Single edits to a minibinder against a Pseudonocardiaceae hemerythrin domain-containing protein

The target, a hemerythrin domain-containing protein from Pseudonocardiaceae: MSQQTPGWGDRLVAAHDALRGSVAAARAAPSANGAGLAEQLRNHCETVCVYLHGHHTTEDGALFPHLADVDPGLAPALERLRREHVVVDRILRDVDALVAAVEPERVREELDRLATELDAHFAYEEEWLVATLNALTGPVPWDPHRPERLP

The starting binder, 91 residues long: MSKLSKEEMKKKKSYTIKPFLKMLKRQSEQAKKRFKNGGPLSDLLEFVENYDYVIEYIDYHFGNDFSEEDLKEYNRLKRKYRKFKRKILKR

Structure prediction before any mutation:
């Protein structure tokens, strides 16, 4: 991350690193206290779920259609990535259900599964998309972290 | 398979605003407790920064493409937040 102007691929990697950090924080949090699920674990799980759903929604709705237009050779990779988003979505629903059921040790098991799935998913995504993203010169209808700033 | 494309978009929109709204509501409840209990200003300013970020994120990526019920709740949460933010910044 030493480029003076980060490319869109570098921004994707930064977003993935932030999401990895959120999962790691959830995995490190205390699982329970005498009253049930620890508040820290609940907060981290909520944060992880919200931003992962948001990240994948913006990819599926904006980034991936744009990439399919500018580089049709990416279509098979994009199709696999969309399928992997479905897998992640299922894990996140399981986490939500276990949080609601106050099952902290099972929440931790699902967070471990999430971490494994995300590492493989992000590695594949970065392998296939980062070079193309960093080569883009026109407007990109997507920002992985923040809304586009007004000019 | 035309139904699949529209169904994929509907499924992605079934990730509706609702998880974001739950988070915004719960974070506001936590911050109001901190404010009431005289908690550190730095924690309250972090709450403001994070809440503003989520609003910008939602507005940018989702706009007003929500159910009428969810849009009504989102607008209600933003109004309550704006009032509370002014209290925090006075402190």
């Amino acid at each position: 991350m030493s480029q003076q102007t980060p490319g869109w691929g570098d921004r994707l990697v930064a977003a993935h690193d932030a999401l990895r950090g959120s999962v790691a924080a959830a995995r490190a949090a205390p699982s329970a206290n005498g009253a049930g699920l620890a508040e820290q674990l609940r907060n981290h799980c909520e944060t992880v779920c919200v931003y992962l759903h948001g990240h994948h929604t913006t990819e599926d709705g904006a980034l991936f259609p744009h990439l399919a237009d500018v580089d049709p050779g990416l279509a098979p990779a994009l199709e696999r990535l969309r399928r992997e988003h479905v897998v992640v979505d299922r894990i996140l629903r399981d986490v939500d259900a276990l949080v609601a059921a106050v099952e902290p040790e099972r929440v931790r098991e699902e967070l471990d599964r999430l971490a494994t799935e995300l590492d493989a998913h992000f590695a594949y995504e970065e392998e296939w998309l980062v070079a193309t993203l960093n080569a883009l010169t026109g407007p990109v209808p997507w920002d992985p972290h923040r809304p586009e700033r007004l000019p | 398979m035309s139904k699949l494309s529209k169904e994929e978009m509907k499924k992605k929109k079934s990730y509706t605003i609702k998880p974001f709204l739950k988070m915004l509501k719960r974070q506001s409840e936590q911050a109001k407790k901190r404010f009431k209990n005289g908690g550190p200003l730095s924690d309250l300013l972090e709450f403001v920064e994070n809440y503003d970020y989520v609003i910008e994120y939602i507005d940018y990526h989702f706009g007003n493409d929500f159910s009428e019920e969810d849009l009504k709740e989102y607008n209600r949460l933003k109004r309550k937040y704006r009032k509370f933010k002014r209290k925090i910044l006075k402190r």

The site comprises a helical face of the target and a proline-rich segment near its C-terminus. Binder helix 1 lies along target Glu39, Asn43, Glu46, Val50 and Asp60, while helix 2 meets target Tyr51, Thr58 and the stretch from Asp143 to Pro147. All structures and binding effects here are computed predictions, not measurements.

Design 1. The starting binder is the first running best. Lys22Asn changes a helix 1 residue that only grazes target Glu46. The edit is classified as strongly reducing predicted affinity. No reliable binding pose emerges. Losing a positive charge near Glu46 may matter, but so faint a contact does not explain the size of the effect.

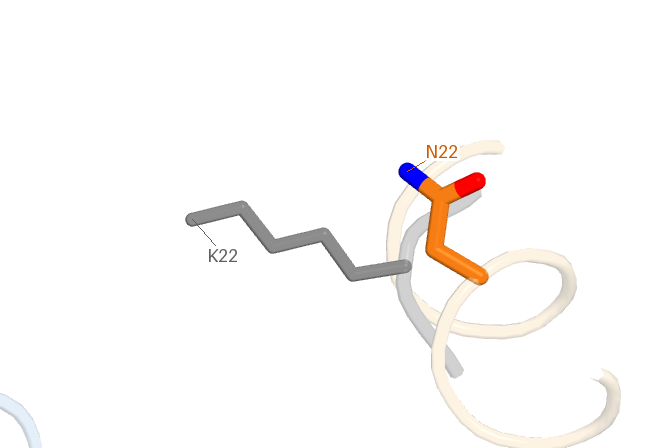
Lys22Asn, with the old side chain gray and the new one orange; target residues, blue in the close-ups, are too distant to appear here. These views use one predicted model apiece and draw its polar contacts as dashes; the text follows the consensus of the predictions, so the two can differ.

Design 2. Glu56Gln neutralizes a helix 2 residue that forms a salt bridge with target Arg146 and rests against Pro147. According to the prediction, it makes the binder much worse at holding the target. The binder can no longer be placed with confidence. Glutamine has nearly the shape of glutamate, so the charge is probably what counts.

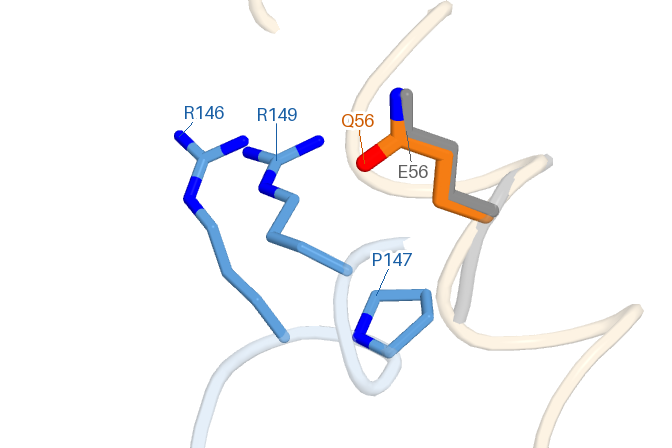
Glu56Gln laid onto the earlier pose, with target Arg146, Pro147 and Arg149.

Design 3. Arg26Lys alters a helix 1 residue that hydrogen-bonds to target Asn43 and pairs with Glu46. With this edit, the binder is expected to bind far less well. Its pose becomes uncertain. Lysine keeps the charge, which suggests that arginine's reach and multiple hydrogen-bond donors also matter.

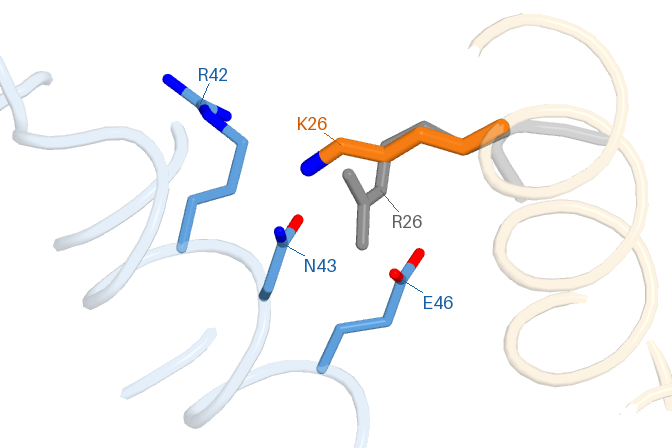
Arg26Lys laid onto the earlier pose, with target Arg42, Asn43 and Glu46.

Design 4. Thr16Val swaps a hydroxyl for a methyl at a helix 1 position with no consistent target contact. Introduced into the running best, it produces a large gain in predicted binding and is carried forward. Val16 settles against target His53, Gly54 and Thr57, although binder Gln30 loses its hydrogen bond to target Glu39. Glycine leaves the helix surface open, and a nonpolar side chain probably covers it without the cost of burying a hydroxyl.

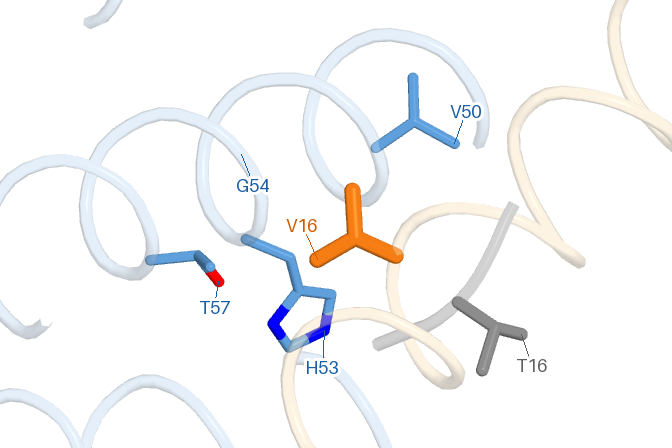
Thr16Val, with the old binder laid onto the new pose beside target Val50, His53, Gly54 and Thr57.

Design 5. Arg26His replaces an arginine that now lies against the like-charged target Arg42 while still pairing with Glu46. The edit greatly weakens modeled binding. No dependable pose is found. Histidine is shorter and mostly neutral, so it probably cannot sustain the salt bridge.

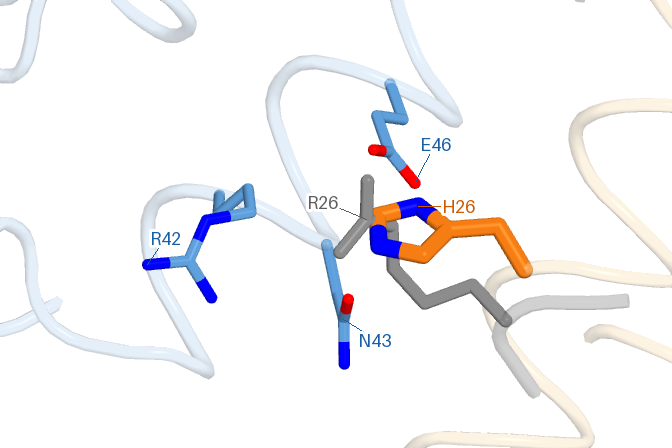
Arg26His, with target Arg42, Asn43 and Glu46.

Design 6. Lys12Ser shortens a helix 1 residue that contacts target Thr57 and forms salt bridges with Asp60 and Asp89. The predicted outcome, relative to the running best, is a large loss. The complex has no well-defined arrangement, plausibly because serine lacks the charge and length to link these acidic residues.

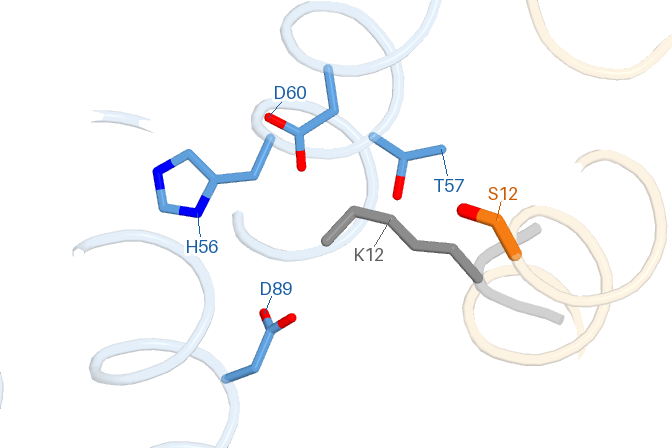
Lys12Ser laid onto the earlier pose, with target His56, Thr57, Asp60 and Asp89.

Design 7. Tyr53Ile replaces a helix 2 residue that nestles among target Tyr51, Arg149, Leu150 and Pro151 and hydrogen-bonds to the backbone of His145 and Arg146. The prediction classifies the edit as affinity-reducing. Ile53 retains only the Arg149 contact, probably for want of the ring and hydroxyl. New contacts elsewhere, including a salt bridge from binder Glu49 to target Arg149, do not make up the difference.

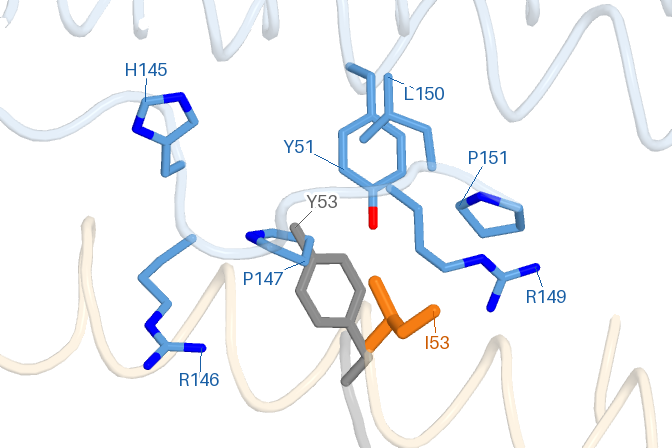
Tyr53Ile, with target Tyr51, His145 to Pro147, and Arg149 to Pro151.

Design 8. Leu4His changes a loop residue near the binder's N-terminus that lightly brushes target Asp60 and Arg82. According to the prediction, the binder becomes much worse at holding the target. It adopts no reliable pose, a result that leucine's marginal contacts do not account for.

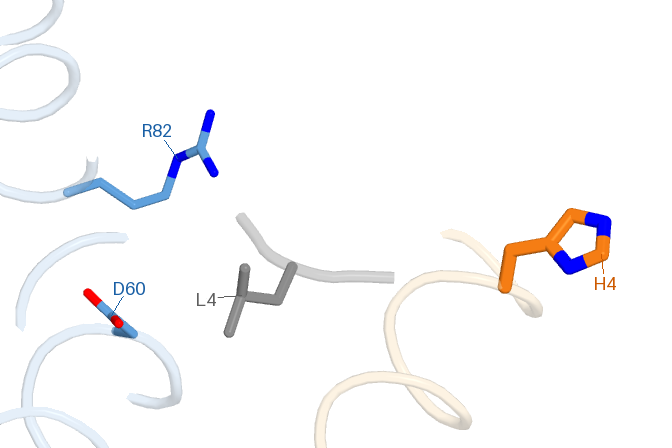
Leu4His laid onto the earlier pose, with target Asp60 and Arg82.

Design 9. Gln30Lys adds a charge to helix 1 where glutamine leans on target Glu39 and hydrogen-bonds to Asn43. If this edit is made, the binder is expected to bind less well. Lys30 hardly engages either residue and forms no salt bridge with Glu39. The amide, which can both donate and accept hydrogen bonds, seems the better fit.

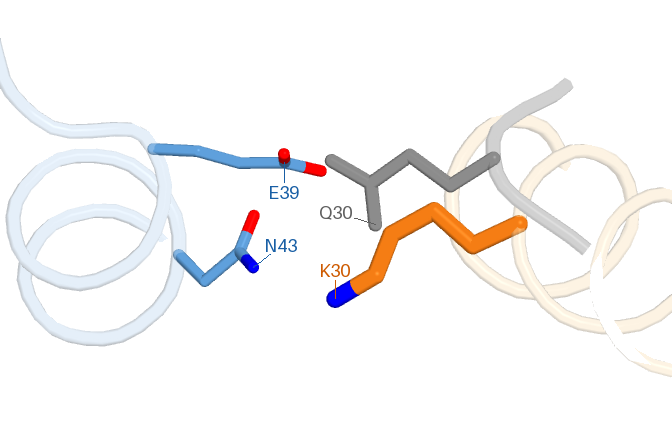
Gln30Lys, with target Glu39 and Asn43.

Design 10. Leu4Pro replaces the loop leucine that skims target Asp60 and Arg82. Introduced into the running best, it produces a loss in computed binding. Pro4 keeps only a faint contact with Arg82, while binder Glu49 gains a salt bridge to target Arg149. Proline may constrain the loop unfavorably, but the contacts leave the cause open.

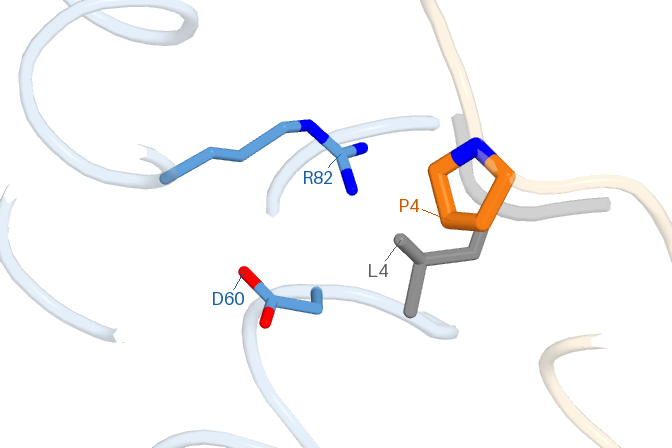
Leu4Pro, with target Asp60 and Arg82.

Design 11. Leu4Gln puts an amide in place of the same leucine, at the edge of target Asp60 and Arg82. The edit sharply weakens predicted binding. The binder's placement is unresolved. Both polar replacements fare worse than proline, hinting that nonpolar character matters here.

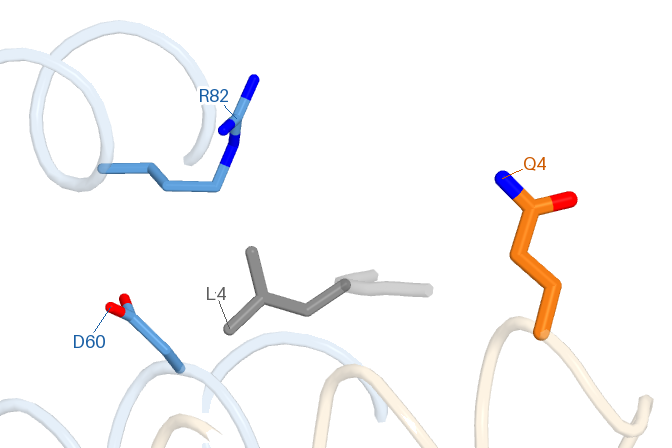
Leu4Gln laid onto the earlier pose, with target Asp60 and Arg82.

Design 12. Glu56His removes the glutamate that pairs with target Arg146 and now rests on His145. Against the running best, the modeled binding outcome is a large loss. His56 makes no lasting target contact, and contacts shift along both binder helices. As with glutamine, the missing negative charge is the likely cause.

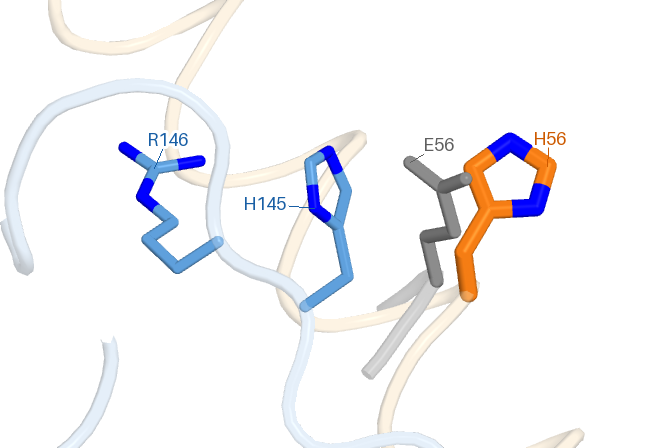
Glu56His, with target His145 and Arg146.

Design 13. Pro19Lys changes a helix 1 residue in marginal contact with target Val50. The edit is classified as enhancing predicted affinity and joins Val16 in the running best. Lys19 forms a salt bridge with target Asp96. Removing proline may also steady the helix, and this design cannot separate the two effects.

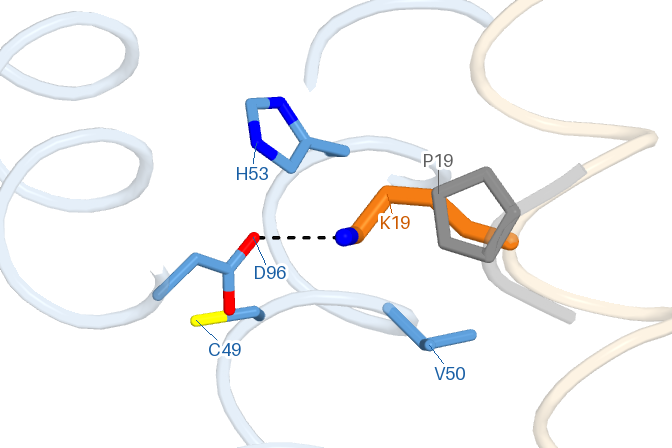
Pro19Lys, with target Cys49, Val50, His53 and Asp96.

Design 14. Val54Ala trims a helix 2 residue that only just meets target Tyr51. According to the prediction, it makes the binder better at holding the target, and it is kept. Ala54 still only grazes Tyr51, but binder Arg26 regains its hydrogen bond to target Asn43, and binder Phe62 comes to rest on target Gly54. Binder Ser2 loses a backbone hydrogen bond to target Arg82, and binder Tyr53 loses its packing against target Arg146. The smaller side chain may let the helices seat more favorably.

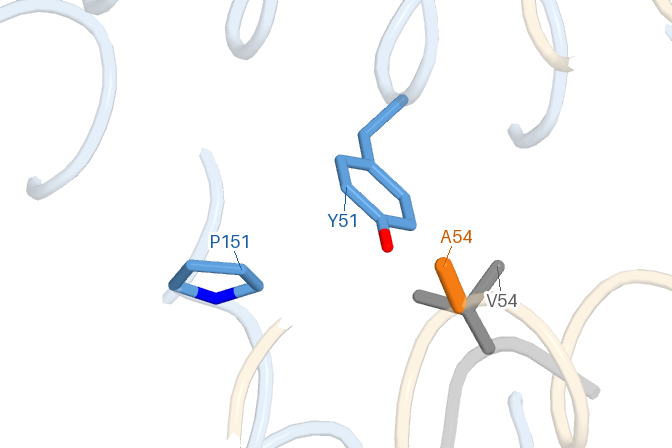
Val54Ala, with target Tyr51 and Pro151.

Design 15. Ala54Leu enlarges that alanine, which scarcely contacts target Tyr51. With this edit, the binder is expected to bind less well, so alanine stays. Leu54 does press against Tyr51, but binder Arg26 loses its hydrogen bond to target Asn43, and binder Phe62 leaves target Gly54 and Thr57. Bulk here appears to buy a local contact at the expense of others.

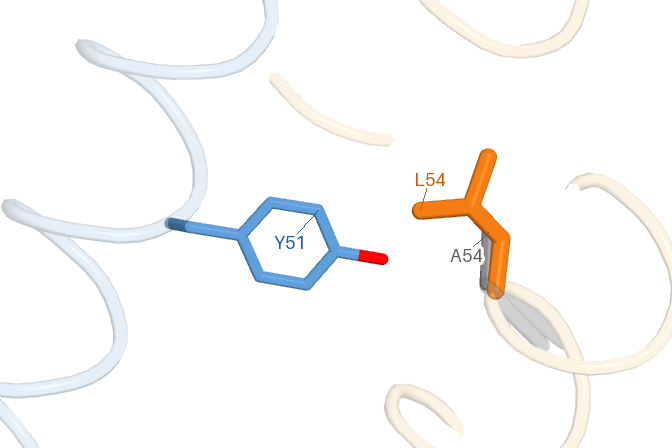
Ala54Leu, with target Tyr51.

The overall best is design 14, which carries Thr16Val, Pro19Lys and Val54Ala. Its interface is modeled with confidence, and it is predicted to bind far better than the starting binder.

Its sequence: MSKLSKEEMKKKKSYVIKKFLKMLKRQSEQAKKRFKNGGPLSDLLEFVENYDYAIEYIDYHFGNDFSEEDLKEYNRLKRKYRKFKRKILKR

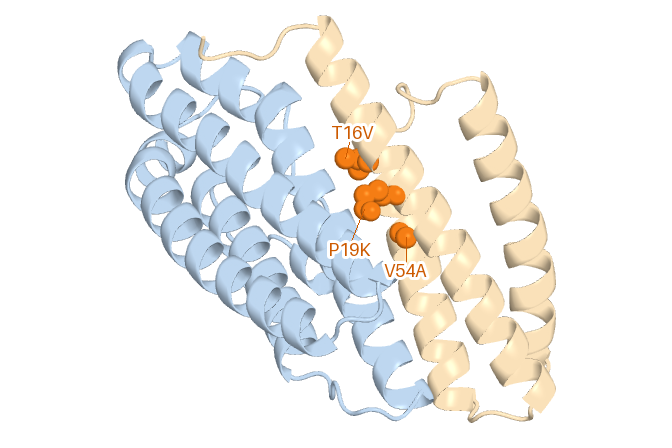
The final complex, with the target pale blue, the binder pale orange, and binder Val16, Lys19 and Ala54 as orange spheres.

On binder helix 1, the predictions favor a nonpolar center supported by charged and polar residues. Val16, Phe20 and Met23 cover the target surface around Val50, His53 and Gly54. Long basic side chains reach the target's acids: Lys12 to Asp60 and Asp89, Lys19 to Asp96, and Arg26 to Glu46. Positive charge alone is not enough, since lysine does worse than arginine at position 26 and worse than glutamine at position 30.

On helix 2, the predictions favor tyrosine at 53 against the target's C-terminal segment, an acid at 56 opposite target Arg146, and a small residue at 54. They argue against polar threonine at 16, proline at 19, bulk at 54 and loss of charge at 12, 26 or 56. They also favor keeping binder Leu4 and Lys22, whose replacement is costly even though their contacts look negligible when they are edited.